User: The target is a DUF596 domain-containing protein from Pseudomonas.

Target sequence: MNTINDDLYNLILESAYGFDTGSLWLSILNEFPDESLDNRKEIFLDVMSRLLKEGKARLALQVYLEGSTDDQINQFRDAWPQWDDIDEDTFWVRKDGVACTPGGLVWVYENGAEVWT

Starting antibody Fv: VH: DVQLQESGPSLVKPSQTLSLTCSVTGDTKRIFFWSWIRKFPGNRLEYMGFVRSKRYTIYNPSLKSRISITRDTSKNQYYLDLNSVTTEDTATYYCANGHLDYWGQGTLVTVSA VL: DIVLTQSPATLSVTPGNSVSLSCRASQSVNKALHWYQQKSHESPRLLIKYASILESGIPSRFSGSGSGTDFTLSINSVETEDFGMYFCQQAQSFPYTFGGGTKLEIK

Here is the predicted structure of the unmutated complex.
Amino acid sequence: MNTINDDLYNLILESAYGFDTGSLWLSILNEFPDESLDNRKEIFLDVMSRLLKEGKARLALQVYLEGSTDDQINQFRDAWPQWDDIDEDTFWVRKDGVACTPGGLVWVYENGAEVWT
Amino acid sequence: DVQLQESGPSLVKPSQTLSLTCSVTGDTKRIFFWSWIRKFPGNRLEYMGFVRSKRYTIYNPSLKSRISITRDTSKNQYYLDLNSVTTEDTATYYCANGHLDYWGQGTLVTVSA
Amino acid sequence: DIVLTQSPATLSVTPGNSVSLSCRASQSVNKALHWYQQKSHESPRLLIKYASILESGIPSRFSGSGSGTDFTLSINSVETEDFGMYFCQQAQSFPYTFGGGTKLEIK
């Protein structure tokens, strides 16, 4: 699968910056309407990897996640729910309404602000 | 390139339900959160809540059992229902996106007998 | 809820002079503090996000500073189109809250 170009990456950021992982997922769904869910998953993980590597975001669950970018991305890959268990609009929200991601986005702004979602 | 417009009644009687519609035009492909904010007489602003998806809504606790925010994606419309209104609900109501950088023009709703 | 206290409530200024508007939070909002302008019969307009980041299309005479509980919006060389209401808003903790506003008026 081709990596997304910089223009599309920036459009995804424009819509998702400051919001949770569910918003990032919706941005991927909207920009790639003809892709399979499995391919959209890999695009989501690639975008998240790029955000971490560029220092635009970090991941945290009460505290910042440890390990390399690849280690953190693999936590999402390993914990990814079965497609039948989730509504794509609610991404990683279980039937009881509880979000269950391995970590949430913490957005890093040019002035050094870190915004926990 | 995104335009929002509130519509609904300008006068509502106490104990009734206030119902407003936000109609959205333009490129909404990348806007996922739709908010309602109100401005009381005296310039006090209150964030009421938002809807992101069919089942993902968050409401200000001050409004909790009285408020419902819903969407109709086929019409590109978002709705506010506020139950059991009193004169204290008199305000200008705005819809906006999640970043609060696109706002409707606002609609004044007066609650009086 | 986090209370935002804006001061002064009204600020009279002659065009060309510079002003500063204050916003104080009841508890730390880190840098999650935004500034809006609202002129008569208009919707709020985002000026500054995250304490000090200027929104695209906003004149550079506007700037923001602060972190934690104390924040300032500065306008260098006020122009006639700058008169109106200014609100701060915190996005650190839900529900998001707004300050009571500062009215900037011609002296």
């Amino acid at each position: 699968m081709n990596t997304i170009n910089d223009d599309l990456y920036n459009l995804i950021l424009e819509s998702a910056y400051g919001f949770d992982t569910g918003s990032l997922w919706l941005s991927i769904l909207n920009e790639f309407p003809d892709e399979s869910l499995d391919n959209r998953k890999e695009i989501f993980l690639d975008v998240m990897s790029r955000l971490l590597k560029e220092g635009k975001a970090r991941l945290a669950l009460q505290v910042y996640l440890e390990g390399s970018t690849d280690d953190q991305i693999n936590q999402f890959r390993d914990a990814w729910p079965q497609w039948d268990d989730i509504d794509e609009d609610t991404f990683w929200v279980r039937k009881d309404g509880v979000a269950c991601t391995p970590g949430g986005l913490v957005w890093v702004y040019e002035n050094g602000a870190e915004v926990w979602t | 390139d995104v335009q929002l417009q509130e519509s609904g009644p300008s006068l509502v009687k106490p104990s009734q339900t206030l119902s407003l519609t936000c109609s959205v035009t333009g490129d909404t492909k990348r806007i996922f959160f739709w908010s309602w904010i109100r401005k009381f007489p005296g310039n006090r602003l209150e964030y009421m809540g938002f809807v992101r998806s069919k089942r993902y809504t968050i409401y200000n606790p001050s409004l909790k059992s009285r408020i419902s925010i819903t969407r109709d994606t086929s019409k590109n419309q978002y709705y506010l229902d506020l139950n059991s209104v009193t004169t204290e609900d008199t305000a200008t109501y705005y819809c906006a996106n999640g970043h609060l950088d696109y706002w409707g023009q606002g609609t004044l709703v007066t609650v009086s007998a | 809820d986090i209370v935002l206290t804006q001061s002064p409530a009204t600020l009279s200024v002659t065009p060309g002079n510079s002003v500063s508007l204050s916003c104080r939070a009841s508890q730390s909002v880190n840098k999650a503090l935004h500034w809006y302008q609202q002129k008569s019969h208009e919707s709020p307009r985002l000026l500054i996000k995250y304490a000090s980041i200027l929104e695209s299309g906003i004149p550079s005479r506007f700037s923001g500073s602060g972190s934690g509980t104390d924040f300032t919006l500065s306008i260098n060389s006020v122009e006639t189109e700058d008169f109106g209401m200014y609100f701060c808003q915190q996005a650190q903790s839900f529900p998001y809250t707004f300050g009571g506003g500062t009215k900037l008026e011609i002296k």

Advisor: All structures and binding effects here are model predictions, so experiments might show something different.

User: Numbering each chain sequentially, would HC arginine 52 to serine with HC histidine 99 to leucine strengthen the grip?

Advisor: No, the predicted grip is far weaker, so the starting design remains the incumbent. HC Arg52, in CDR-H2, forms a salt bridge with target Asp20, hydrogen-bonds to Ser23 and lies against Gly22 and Leu26. HC His99, in CDR-H3, bonds to the backbone of target Tyr17 and touches Phe19. The mutant has no reliable pose, plausibly because serine lacks the reach and charge, and leucine's side chain cannot hydrogen-bond.

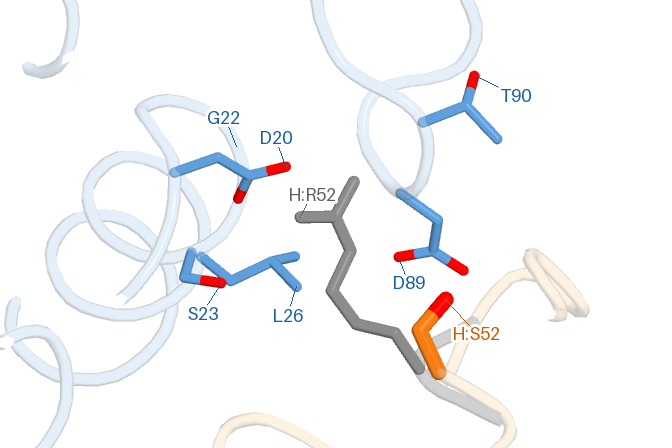
HC arginine 52 to serine, overlaid on the earlier pose near target Asp20 and Ser23, with the old side chain gray, the new orange and the target blue. Throughout, dashed lines are the polar contacts of just the one model drawn; the text goes by what most predictions agree on, which may be fewer bonds.

User: Does HC lysine 29 to arginine with LC tyrosine 50 to serine help or hurt?

Advisor: It hurts badly in the prediction, leaving the pose uncertain. HC Lys29, in CDR-H1, pairs with target Glu31, and arginine keeps that charge. LC Tyr50, in CDR-L2, hydrogen-bonds to target Tyr109 and rests against it and Val115. Losing that ring seems the likelier cause, though the pair cannot be separated.

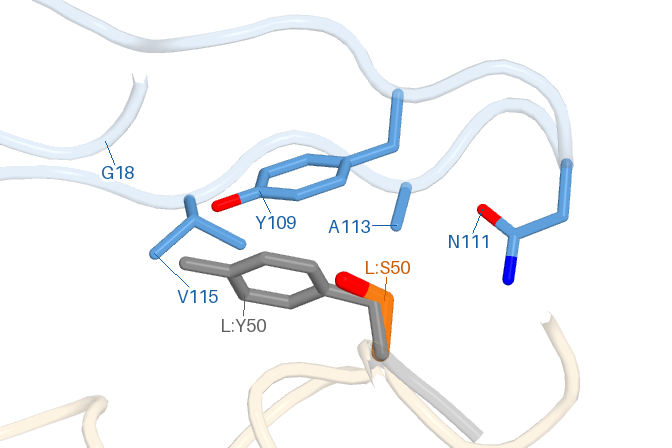
LC tyrosine 50 to serine, with target Tyr109, Asn111 and Val115.

User: Would ordering LC tyrosine 50 to glutamate with LC isoleucine 53 to tyrosine give me a better binder?

Advisor: No, expect a much worse one. LC Ile53 normally nestles against target Tyr109, Glu110 and Asn111, and no dependable placement emerges after the change. Glutamate may suit the Tyr109 and Val115 surface poorly, while the new tyrosine may crowd its neighbors.

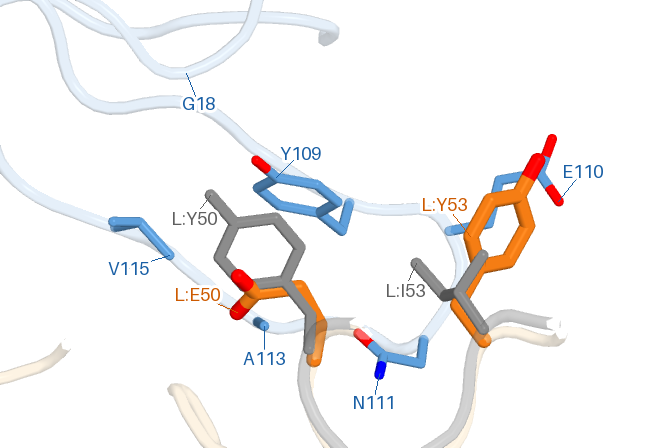
LC tyrosine 50 to glutamate and isoleucine 53 to tyrosine, with target Tyr109, Glu110 and Val115.

User: Would HC tyrosine 56 to asparagine with LC serine 52 to lysine tighten binding?

Advisor: No, modelled binding is far weaker, with no settled pose. HC Tyr56 only grazes target Asp20, whereas LC Ser52 hydrogen-bonds to target Asn111. A long lysine may be unable to reproduce that close contact.

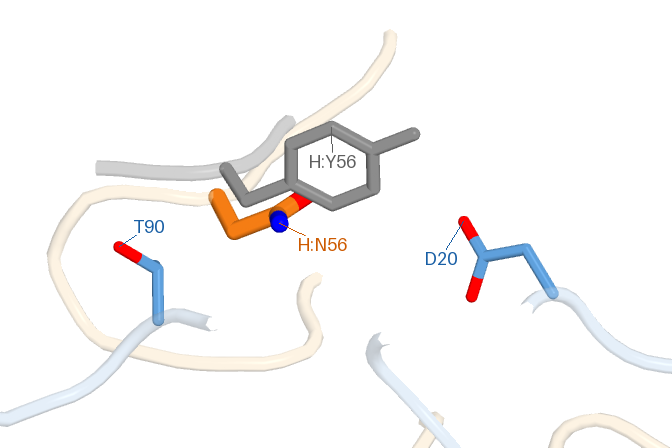
HC tyrosine 56 to asparagine, with target Asp20 and Thr90.

User: Does HC phenylalanine 32 to leucine with HC arginine 55 to serine help or hurt?

Advisor: It helps, by prediction, and this mutant becomes the incumbent. HC Leu32 keeps phenylalanine's contacts with target Ser15, Leu26 and Ser27, gives up Asn30 and adds Ala16 and Ser23. A smaller hydrophobic group may fit these helices better. HC Ser55 forfeits arginine's salt bridge to target Asp87 and just brushes it and Thr90, so that bridge appears dispensable.

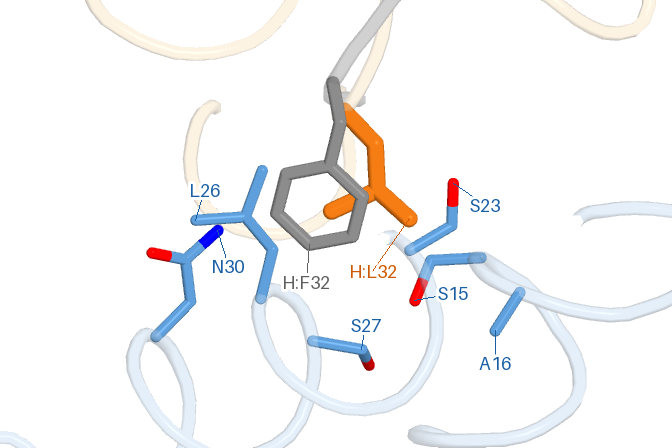
HC phenylalanine 32 to leucine, with target Ser15, Ala16, Ser23 and Leu26.

User: Would I get a better binder by ordering HC leucine 32 to tyrosine with HC tyrosine 56 to leucine?

Advisor: No, a far worse one is predicted. HC Tyr32 still meets target Ser15, Leu26 and Ser27 but loses Ala16 and Ser23, again suggesting that a ring fits less well. HC position 56 has no steady target contact before or after, so the contacts only partly explain the drop.

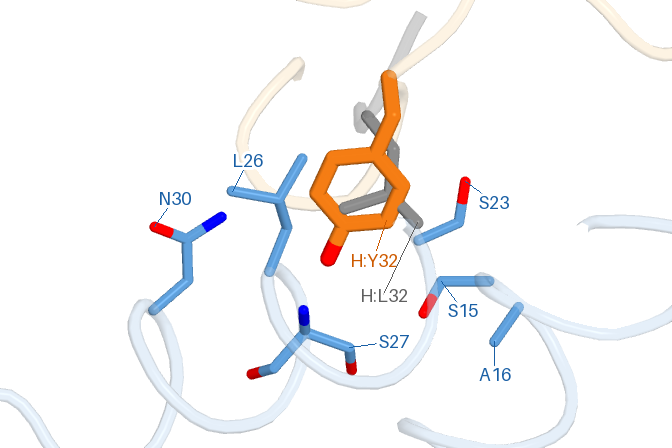
HC leucine 32 to tyrosine, with target Ala16, Ser23 and Leu26.

User: Would HC serine 55 to threonine with LC lysine 31 to asparagine strengthen the hold?

Advisor: No, computed binding stays roughly where it is, and the incumbent stands. HC Thr55 gains a hydrogen bond to target Asp89, and HC Arg52 reaches that residue's backbone. LC Asn31, in CDR-L1, still touches target Ala113 but loses lysine's bond to the Asn111 backbone. HC Lys29 also loses its bridge to target Glu31. Gains and losses may cancel.

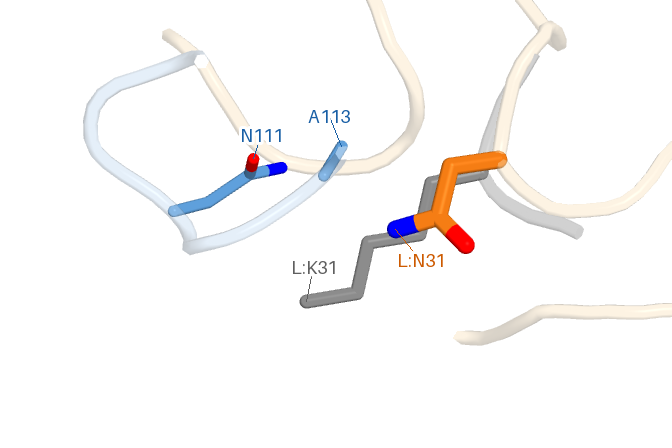
LC lysine 31 to asparagine, with target Asn111 and Ala113.

User: Does HC glycine 98 to tyrosine with HC histidine 99 to leucine help or hurt?

Advisor: It hurts greatly in the model, and the complex becomes uncertain. HC Gly98 skims target Phe19, where a ring may not fit. Leucine cannot replace the bond from HC His99's side chain to the target Tyr17 backbone.

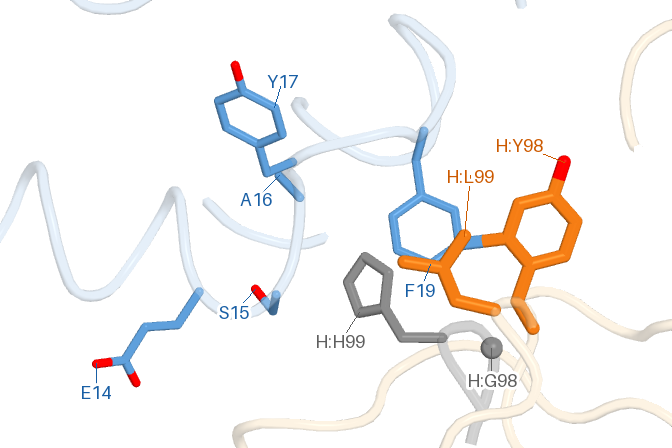
HC glycine 98 to tyrosine and histidine 99 to leucine, with target Tyr17 and Phe19.

User: Would ordering HC histidine 99 to valine with LC isoleucine 53 to tyrosine improve on the incumbent?

Advisor: No, it is predicted to bind far worse, with no trustworthy pose. Valine removes a hydrogen-bond donor beside target Tyr17, and tyrosine again adds bulk where LC Ile53 meets target Tyr109, Glu110 and Asn111. Either could be responsible.

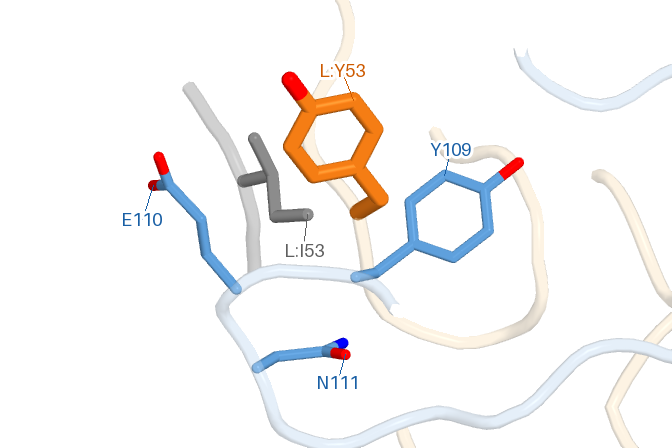
LC isoleucine 53 to tyrosine, with target Tyr109, Glu110 and Asn111.

User: Would HC phenylalanine 33 to leucine with HC arginine 52 to tyrosine firm up the grip?

Advisor: No, the predicted grip weakens sharply. HC Leu33 keeps the contact with target Phe19. HC Tyr52 hydrogen-bonds to target Asp20 and Ser23 but cannot form arginine's salt bridge. HC Arg30 also switches its bridge from target Glu31 to Glu14. This suggests that neutral hydrogen bonds may not replace the charge beside Asp20.

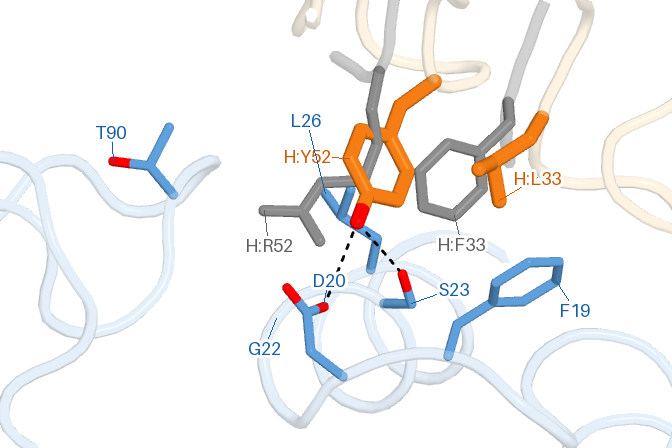
HC phenylalanine 33 to leucine and arginine 52 to tyrosine, with target Phe19, Asp20 and Ser23.

User: Does HC arginine 52 to asparagine with HC lysine 54 to arginine help or hurt?

Advisor: It hurts heavily, by prediction, and the antibody is not placed reliably. HC Lys54 only grazes target Asp89, and arginine preserves its charge. The likelier loss is HC Arg52's bridge to target Asp20, which short, neutral asparagine cannot make.

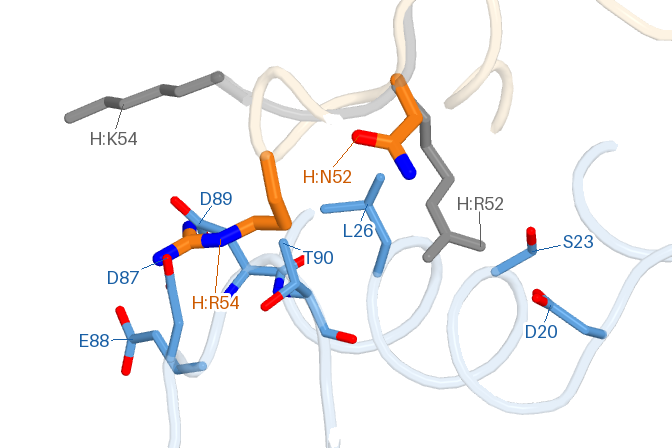
HC arginine 52 to asparagine and lysine 54 to arginine, overlaid on the earlier pose near target Asp20 and Asp89.

User: Would ordering HC arginine 52 to histidine with HC histidine 99 to tryptophan get me a better binder?

Advisor: No, expect a far worse binder, with its pose in doubt. Histidine is shorter than arginine and mostly neutral, probably a poor partner for target Asp20. Tryptophan can donate a hydrogen bond but may be too bulky beside target Ser15, Tyr17 and Phe19.

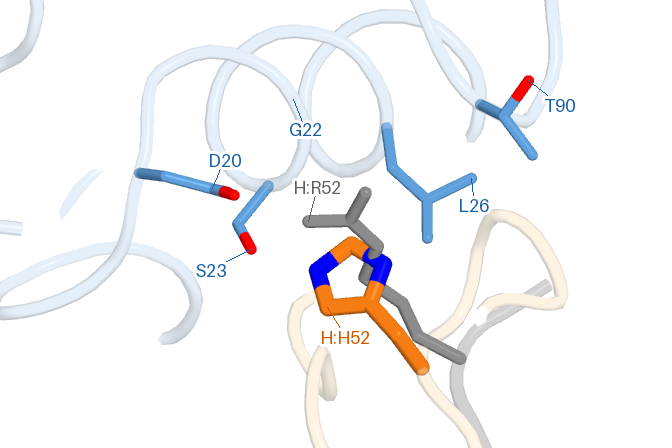
HC arginine 52 to histidine, overlaid on the earlier pose near target Asp20, Ser23 and Leu26.

User: Would LC tyrosine 50 to serine with LC isoleucine 53 to asparagine strengthen binding?

Advisor: No, computed binding falls steeply, and no clear pose results. Both original residues lean against target Tyr109, and smaller polar replacements probably leave its ring poorly covered.

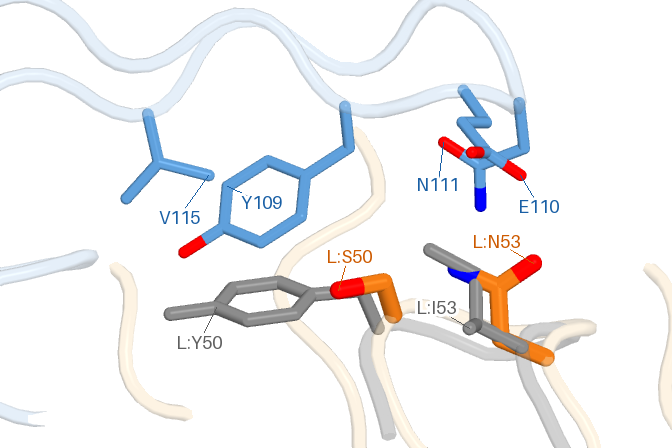
LC tyrosine 50 to serine and isoleucine 53 to asparagine, with target Tyr109, Asn111 and Val115.

User: Does HC arginine 52 to serine with LC tyrosine 50 to valine help or hurt?

Advisor: It hurts severely in the prediction, again without a dependable pose. Serine gives up the charge facing target Asp20. Valine is hydrophobic but lacks the ring and hydroxyl that LC Tyr50 offers target Tyr109. Both chains may lose an anchor.

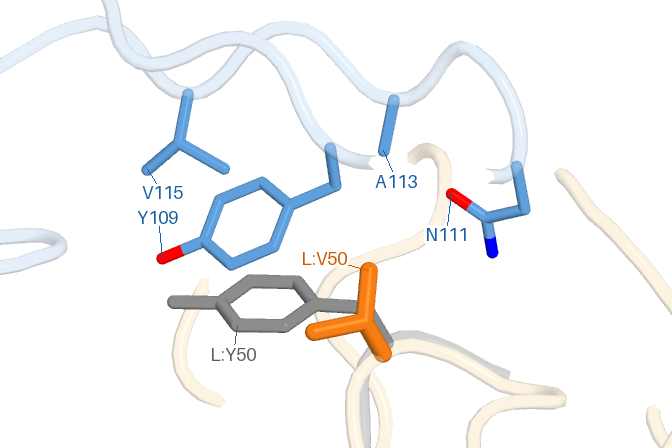
LC tyrosine 50 to valine, overlaid on the earlier pose near target Tyr109 and Val115.

User: Would ordering HC phenylalanine 33 to histidine with HC histidine 99 to lysine give me a better binder?

Advisor: Yes, a better binder is predicted, and it becomes the incumbent. HC His33 keeps a ring against target Phe19 and adds a hydrogen bond to Ser23. HC Lys99 also touches Phe19, and bonds to the backbone of target Glu14 instead of Tyr17, so a slender donor seems to suit this spot. Nearby, HC Arg52 and Tyr56 pick up contacts with target Asp89, while HC Leu32 loses Ala16. Neither mutation can be credited alone.

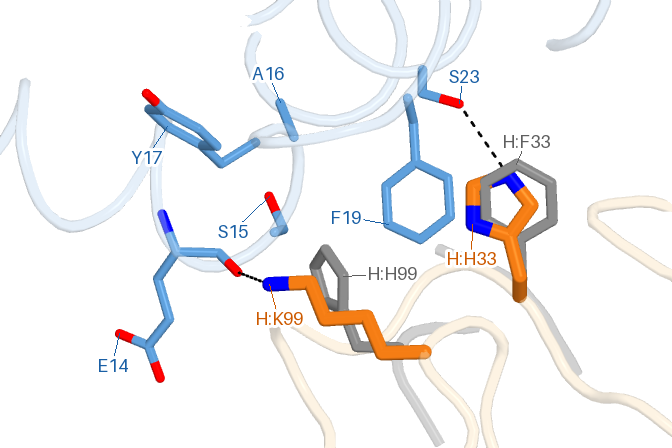
HC phenylalanine 33 to histidine and histidine 99 to lysine, with target Glu14, Phe19 and Ser23.

User: Which design is best overall, and what does this target want?

Advisor: The incumbent, with HC Leu32, His33, Ser55 and Lys99, has a confidently modelled interface and far better predicted binding than the start.

Its sequence: VH: DVQLQESGPSLVKPSQTLSLTCSVTGDTKRILHWSWIRKFPGNRLEYMGFVRSKSYTIYNPSLKSRISITRDTSKNQYYLDLNSVTTEDTATYYCANGKLDYWGQGTLVTVSA VL: DIVLTQSPATLSVTPGNSVSLSCRASQSVNKALHWYQQKSHESPRLLIKYASILESGIPSRFSGSGSGTDFTLSINSVETEDFGMYFCQQAQSFPYTFGGGTKLEIK

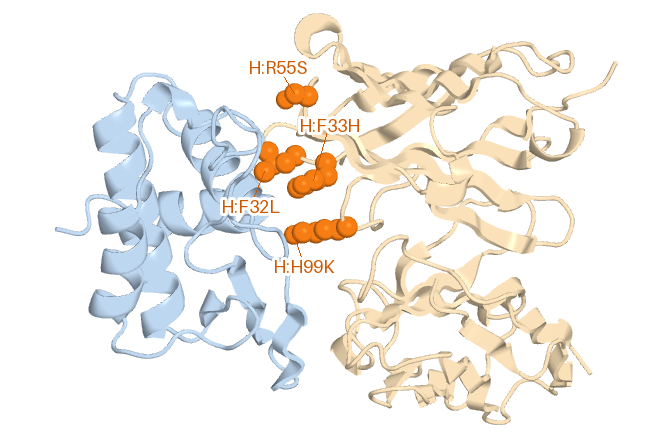
The whole final complex, with the target pale blue, the binder pale orange and the changed side chains as orange spheres.

The mutations all come in pairs, so single-position preferences are inferences. The predictions favor a long positive side chain, HC Arg52, at target Asp20, with HC Lys29 and Arg30 facing Glu31. They favor compact, hydrophobic HC Leu32 against the target helices, a polar ring at HC 33 between target Phe19 and Ser23, and a slim donor at HC 99 reaching the target backbone. Around target Tyr109 and Asn111, they favor keeping aromatic LC Tyr50, small polar Ser52 and branched Ile53.

They argue against neutral residues at HC 52, tyrosine at HC 32, added bulk at HC 98, leucine, valine or tryptophan at HC 99, and removing the ring from LC 50.